# Antibody Fv design against a Bacillales pyruvate kinase

Target, a Bacillales pyruvate kinase (possibly a single domain): MNSHKYTLDRYEGDYAIFLKRPDELEQLRIHKQNLGQELEEGVIVQITEDGKGYTIELLQEDTKNAKKQINDLINELKNKNK

Starting Fv, with heavy (HC) and light (LC) chains each numbered sequentially: VH: QVQLVQSGAEVKKPGSSVKVSCKASGGIISNLVISWVRQAPGQGLEWMGWIPSARGKTNYAQKFQGRVIITADESSNTAYMELNSLKSEDTAVYYCAKLYKDKEGDGERTRRIGFDIWGQGTMVTVSS VL: DIVLTQTPLSLPVSLGDQASISCRSSQSLLNSDGNTYLHWYLQKPGQSPKLLIYKVSNRFSGVPDRFSGSGSGTDFTLKISRVEAEDLGVYFCSQKDENGVFTFGAGTKLELK

Folding the sequences together gives this model.
């Protein structure tokens, strides 16, 4: 059983494109119908593979932390450009 | 086939900044993961960081955090590396390189590994 | 950061010789996904590095089969079965850790005796 954290980066047609955390250098492509729920781009999920399919769990705390980090970075860049 | 062409050599004074460009052809910059690696004269290779992901995440080597800014411009198909507060030890050849995209099966899983295409390098000399 | 130690730093050879270059890491390179992201590059004088071997033993496109890579854990080897003139230059190993941090060995210069 393999279980790893992913960021939902984008949708391409009927496929959700997940990037494996933390380096996001591995892409996993899952058809929307196999998600079991509606997921917003940018959320952090746990994906467990069991040989028959994927179990996807939304990680609320991780998602909130990731959004905060991005917002802090954007503010820092704005201050440097002043 | 992807090619990466870098801007020309630069001579800079300590305390200034340099911005090196890396223009892609044969591929769209947003579909590539462009990394920056430098090599001081007679020295080995030193990874600096790569272009941000679609979610804006930047991955910089800790040594360069706070001094390096890596960006990309889709309209010009060009990646950039800006290094601030230059010191004499920043004298080096700066390379851009793309990560190789290794695919499994019908493309359901892909991995970015190693640097398969490199730019020609840009010599940056920092001297007073 | 993971330190890669290459030996030897200089390897004088005659054309046709077998050559062997070692890369040792400060900790295991086996990632949680079961992969080992250990790569080999050749840099010829005045040129950019070129990828030779990725993930320990996979030859990159266009790389002759006289190049082979092996190893696991902390110890890795690049072998050249019969050195040709075009093989001369500096060989670097590199690795990527779980966080996407890349490091390189100091290089091994393959040169004529």
């Amino acid at each position: 059983m393999n279980s790893h954290k992913y960021t939902l980066d984008r949708y391409e047609g009927d496929y959700a494109i997940f990037l494996k955390r933390p380096d996001e250098l591995e892409q996993l492509r899952i058809h929307k119908q196999n998600l079991g729920q509606e997921l917003e781009e940018g959320v952090i999920v746990q994906i467990t593979e069991d040989g028959k399919g994927y179990t996807i769990e939304l990680l609320q705390e991780d998602t909130k932390n990731a959004k905060k980090q991005i917002n802090d970075l954007i503010n820092e860049l704005k201050n440097k450009n002043k | 086939q992807v090619q990466l062409v870098q801007s020309g050599a630069e001579v800079k004074k300590p305390g200034s900044s340099v911005k090196v460009s890396c223009k892609a052809s044969g591929g769209i910059i947003s579909n590539l993961v462009i990394s920056w690696v430098r090599q001081a004269p007679g020295q080995g290779l030193e990874w600096m960081g790569w272009i941000p992901s679609a979610r804006g995440k930047t991955n910089y080597a800790q040594k360069f955090q706070g001094r390096v800014i890596i960006t990309a411009d889709e309209s010009s198909n060009t990646a950039y590396m800006e290094l601030n507060s230059l010191k004499s030890e920043d004298t080096a050849v700066y390379y851009c390189a793309k990560l190789y995209k290794d695919k499994e099966g019908d493309g359901e899983r892909t991995r970015r590994i190693g640097f398969d295409i490199w730019g020609q390098g840009t010599m940056v000399t920092v001297s007073s | 950061d993971i330190v890669l130690t290459q030996t030897p730093l200089s390897l004088p050879v005659s054309l046709g010789d077998q050559a062997s270059i070692s890369c040792r890491s400060s900790q295991s390179l086996l990632n949680s996904d079961g992969n080992t992201y250990l790569h080999w590059y050749l840099q010829k004088p005045g040129q950019s590095p070129k990828l030779l071997i990725y993930k320990v033993s996979n030859r990159f496109s266009g790389v002759p089969d006289r190049f082979s890579g092996s190893g696991s854990g902390t110890d890795f080897t690049l072998k050249i079965s019969r050195v040709e003139a075009e093989d001369l230059g500096v060989y670097f190993c590199s690795q990527k850790d779980e966080n996407g941090v890349f490091t390189f060995g100091a290089g091994t210069k393959l040169e004529l005796k």

All structures and binding outcomes here were computed, not measured.

Round 1. HC V33A shortened a CDR-H1 valine that only grazed target L25. The replacement was likely a setback, and the parent was kept. No reliable pose emerged. So faint a contact hardly explained the loss, though the valine may have supported neighbouring loops.

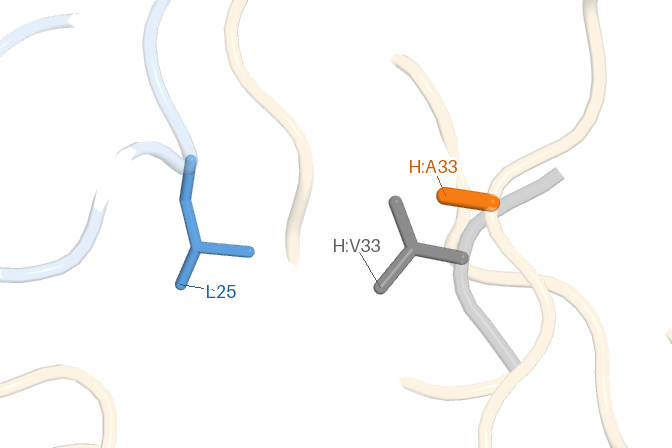
HC V33A beside target L25, with the old side chain in gray, the new one in orange and target residues in blue. Only one of the repeated predictions is pictured each time, with dashes for its possible hydrogen bonds; a bond that most other predictions lack is treated as absent in the text.

Round 2. HC R109Y replaced a CDR-H3 arginine that formed salt bridges with target E26 and E49, hydrogen-bonded to Y6 and lay against E26 and L28. With it, the binder was predicted to fall far below the parent. The complex could not be modelled with confidence. A rigid, neutral ring presumably suited this acidic site less than a long, flexible cation.

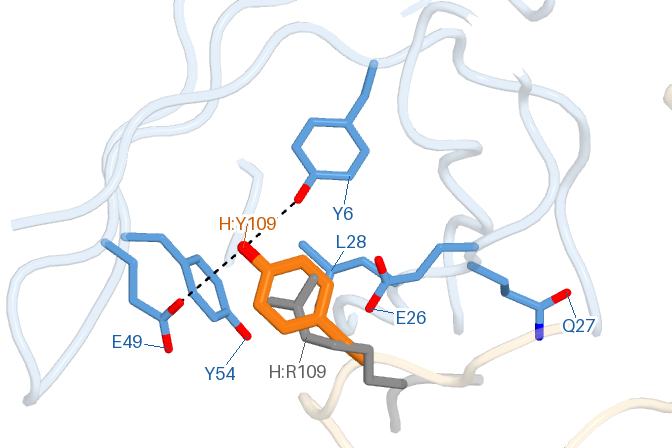
HC R109Y among target Y6, E26, Q27, L28, E49 and Y54.

Round 3. HC R111Y changed another CDR-H3 arginine, which rested on target E26 and paired with its charge. The computed binding call was a large loss. Again there was no dependable pose, and losing the salt bridge was the probable cause.

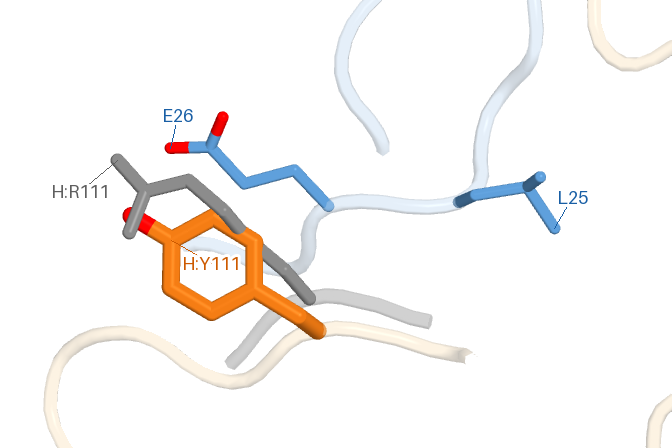
HC R111Y near target L25 and E26.

Round 4. HC W50Y put a smaller ring in place of a CDR-H2 tryptophan that packed against target L25. It improved the predicted grip and became the parent. The tyrosine kept L25 and hydrogen-bonded to the target D23 backbone. HC S53 switched its hydrogen bond from target E24 to D9, while HC P52 and R55 gained packing on target E24 and E41, respectively. The bond from HC K57 to the target P22 backbone disappeared, as did the salt bridge from LC D33 to target K20. Reduced bulk may have let the loop settle better.

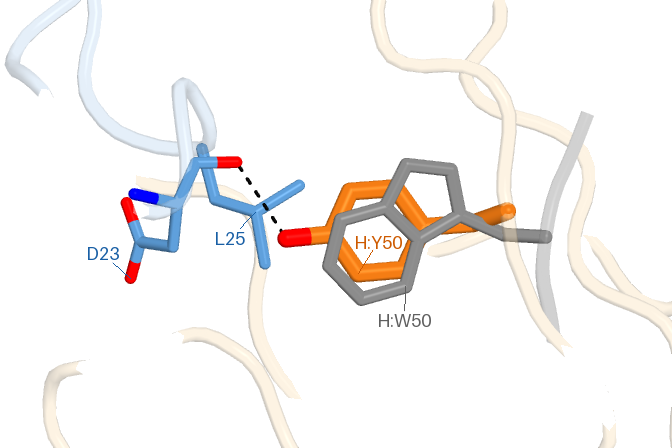
HC W50Y with target D23 and L25.

Round 5. HC E108I altered a CDR-H3 residue that bonded to target R29, backbone to backbone. This was likely a wash, so the parent stayed. The bond survived, as expected of one that needs no side chain, and a new contact between HC I69 and target L77 brought no evident benefit.

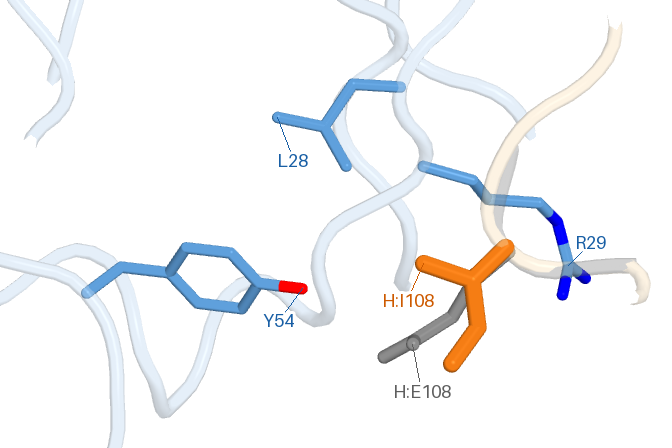
HC E108I near target L28, R29 and Y54.

Round 6. HC R112M replaced a CDR-H3 arginine that packed on target L25 and shared a backbone hydrogen bond with it. With methionine, the binder was expected to outbind the parent, and the replacement was carried forward. The contacts were unchanged and did not explain the gain. Possibly a nonpolar chain sat more comfortably against leucine than a charge without a partner.

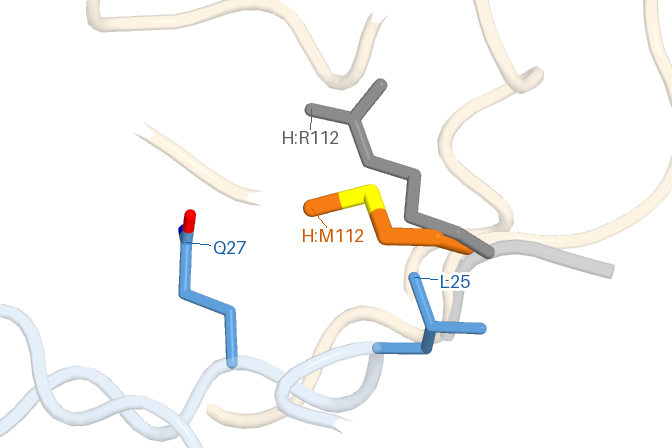
HC R112M beside target L25 and Q27.

Round 7. HC Y50I removed the tyrosine that touched target L25 and bonded to the D23 backbone. The predicted call was no change, and tyrosine was retained. Isoleucine kept only the packing. This suggested that the earlier gain owed more to shedding tryptophan's bulk than to the hydrogen bond.

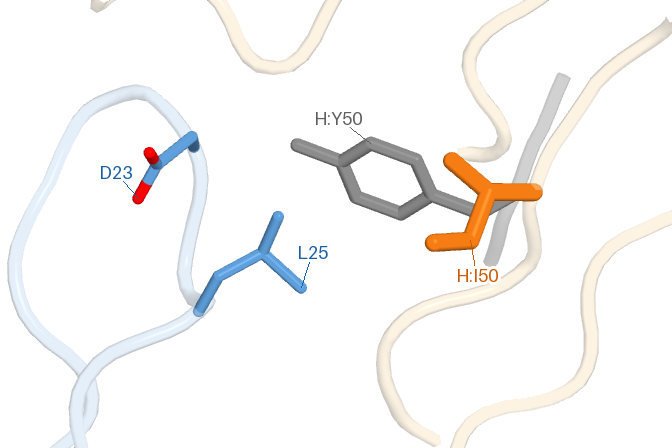
HC Y50I with target D23 and L25.

Round 8. HC P52H exchanged a CDR-H2 proline lying against target E24. It left the modelled grip about the same and was not adopted. Histidine packed on target L19 and E24 and bonded to the E24 backbone, while HC V33 closed on target L25. However, HC S53, R55 and K57 lost contacts with target D9, G42 and E24, respectively, perhaps cancelling the gains.

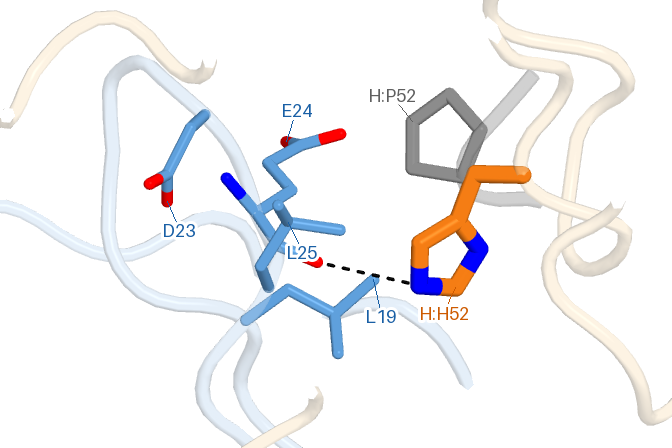
HC P52H among target L19, D23, E24 and L25.

Round 9. HC R109N put a short amide in place of the arginine bridging target E26 and E49. It was likely a severe setback. Asparagine managed only a hydrogen bond to target E26, and HC R55 slipped off target G42. The new side chain apparently lacked both the reach and the charge for this site.

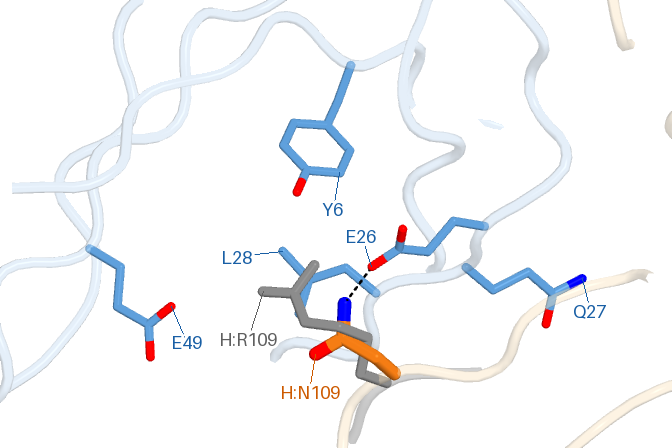
HC R109N among target Y6, E26, Q27, L28 and E49.

Round 10. LC N99Y enlarged a CDR-L3 residue that brushed target P22 and D23. The binder was predicted to track the parent closely, and asparagine stayed. Tyrosine made no firmer contact, probably because the position lay at the rim. HC R55 again left target G42.

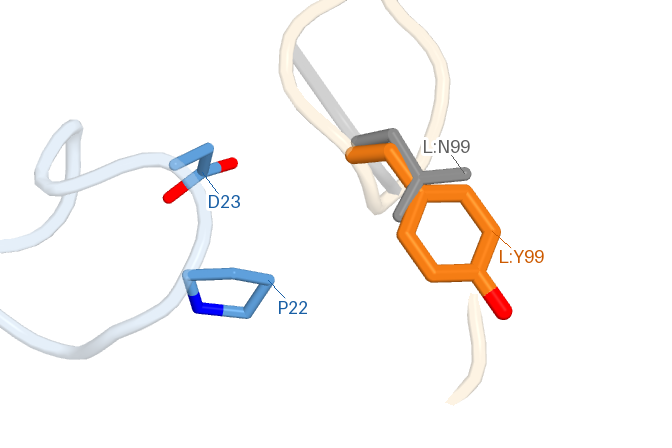
LC N99Y near target P22 and D23.

Round 11. HC K57V changed a CDR-H2 lysine whose backbone bonded to target E24. The computed call was no change, so the parent stood. Valine made the same bond, implying that the lysine's charge added little.

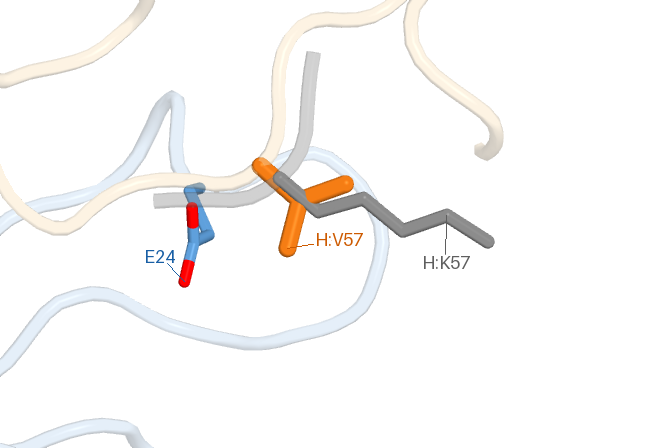
HC K57V beside target E24.

Round 12. HC N31Y replaced a CDR-H1 asparagine in marginal contact with target R10 and E12. The predicted grip was essentially unaltered, and the replacement was dropped. The ring packed against both residues, while HC R55 lost target G42. Covering these charged side chains seemingly offered little.

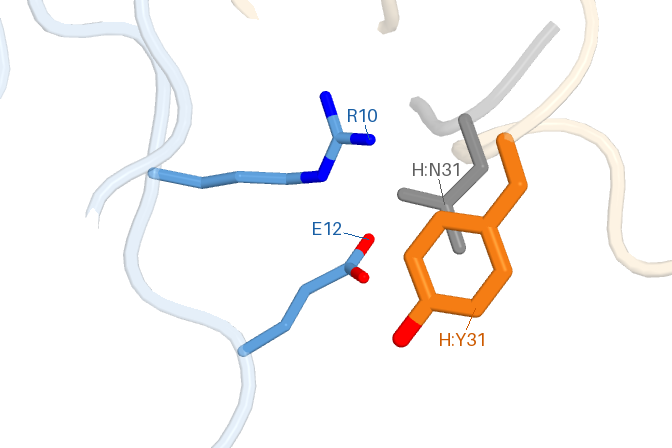
HC N31Y with target R10 and E12.

Round 13. LC F102L shrank a CDR-L3 residue that packed against target L25. It was likely a wash, and phenylalanine remained. Leucine had no lasting target contact, and HC R55 lost target G42. The other residues around target L25 may have covered it well enough.

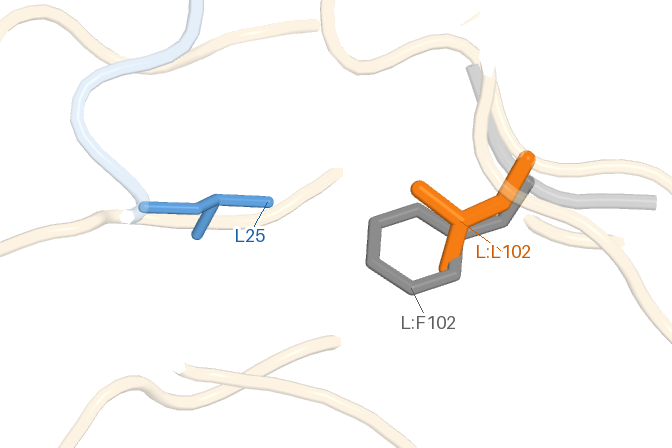
LC F102L near target L25.

Round 14. HC S53I removed the CDR-H2 hydroxyl that bonded to target D9. The binder was expected to stay level with the parent, which was kept. Isoleucine only skimmed target D9, R10 and L19, and HC P52 came off target E24. The serine's bond therefore appeared dispensable.

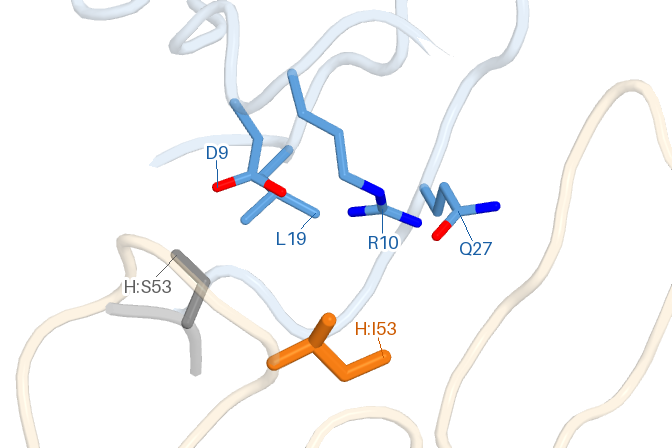
HC S53I among target D9, R10, L19 and Q27.

Round 15. HC R109M put a long, neutral chain in place of the arginine that engaged target Y6, E26, L28 and E49. The predicted call was a loss, though milder than with tyrosine or asparagine. Methionine packed along target Y6, E26, Q27 and L28 but could form no salt bridges, and HC R111 also lost its bridge to target E26. Flexible packing apparently made up only part of what arginine supplied.

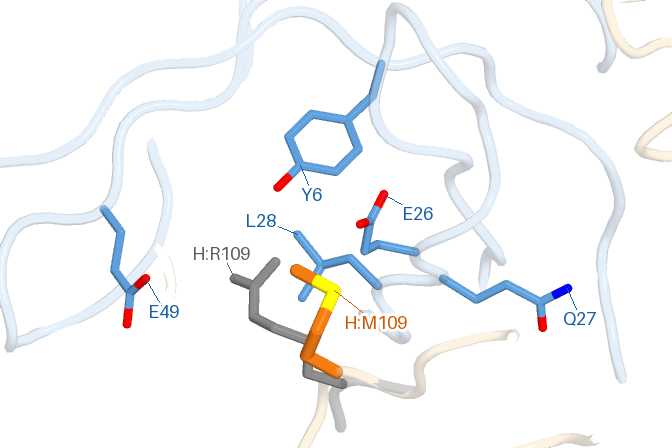
HC R109M among target Y6, E26, Q27, L28 and E49.

Round 16. HC T110I replaced a CDR-H3 threonine that bonded to target Q27 through the backbones. It tightened the predicted grip and was carried forward. Isoleucine preserved the bond and added packing on target Q27. Its branched shape suits an extended backbone, and the extra nonpolar surface probably accounted for the gain.

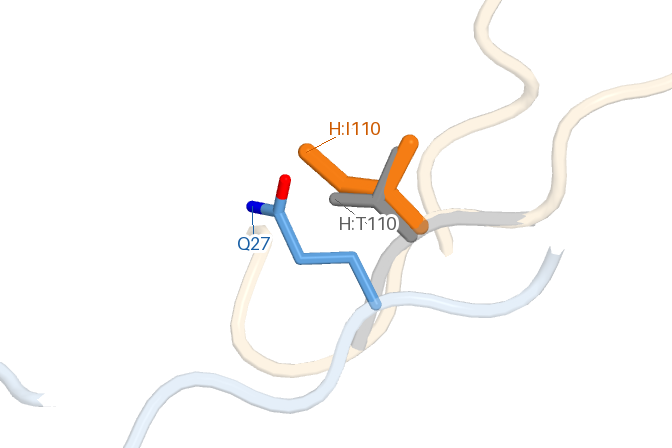
HC T110I against target Q27.

The best design overall carried HC W50Y+R112M+T110I. It had a confidently modelled interface and was predicted to bind far better than the start.

Final sequence: VH: QVQLVQSGAEVKKPGSSVKVSCKASGGIISNLVISWVRQAPGQGLEWMGYIPSARGKTNYAQKFQGRVIITADESSNTAYMELNSLKSEDTAVYYCAKLYKDKEGDGERIRMIGFDIWGQGTMVTVSS VL: DIVLTQTPLSLPVSLGDQASISCRSSQSLLNSDGNTYLHWYLQKPGQSPKLLIYKVSNRFSGVPDRFSGSGSGTDFTLKISRVEAEDLGVYFCSQKDENGVFTFGAGTKLELK

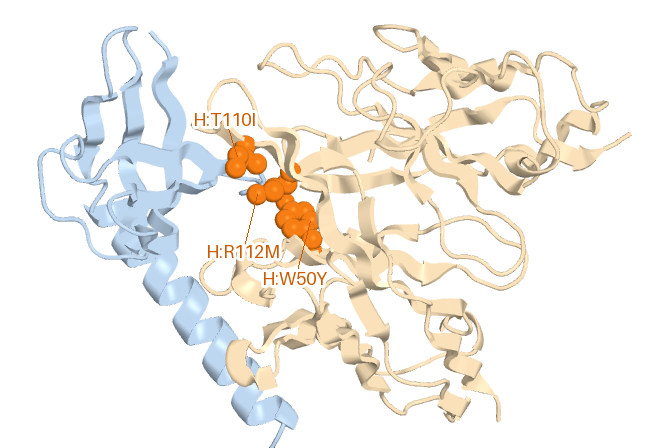
The final complex, with the target in pale blue, the binder in pale orange and side chains that differ from the start as orange spheres.

For this target, the predictions favored a CDR-H3 running alongside target residues 25 to 29, with backbone bonds from HC 108, 110 and 112 to target R29, Q27 and L25. They favored arginine at HC 109, reaching target E26 and E49, and at HC 111, also pairing with target E26. Every neutral replacement tried at those two positions lowered predicted binding. At HC 110 and 112, nonpolar isoleucine and methionine were preferred.

Target L25 was the hydrophobic centre, surrounded by HC Y50, L99 and M112 and LC K96 and F102. The predictions favored tyrosine or isoleucine over tryptophan at HC 50, and valine over alanine at HC 33. Salt bridges from HC R55 to target E41 and LC K96 to target D23 were present in the final model but went untested. The replacements tried at HC 31, 52, 53, 57 and 108 and LC 99 and 102 made little computed difference, even when they added contacts.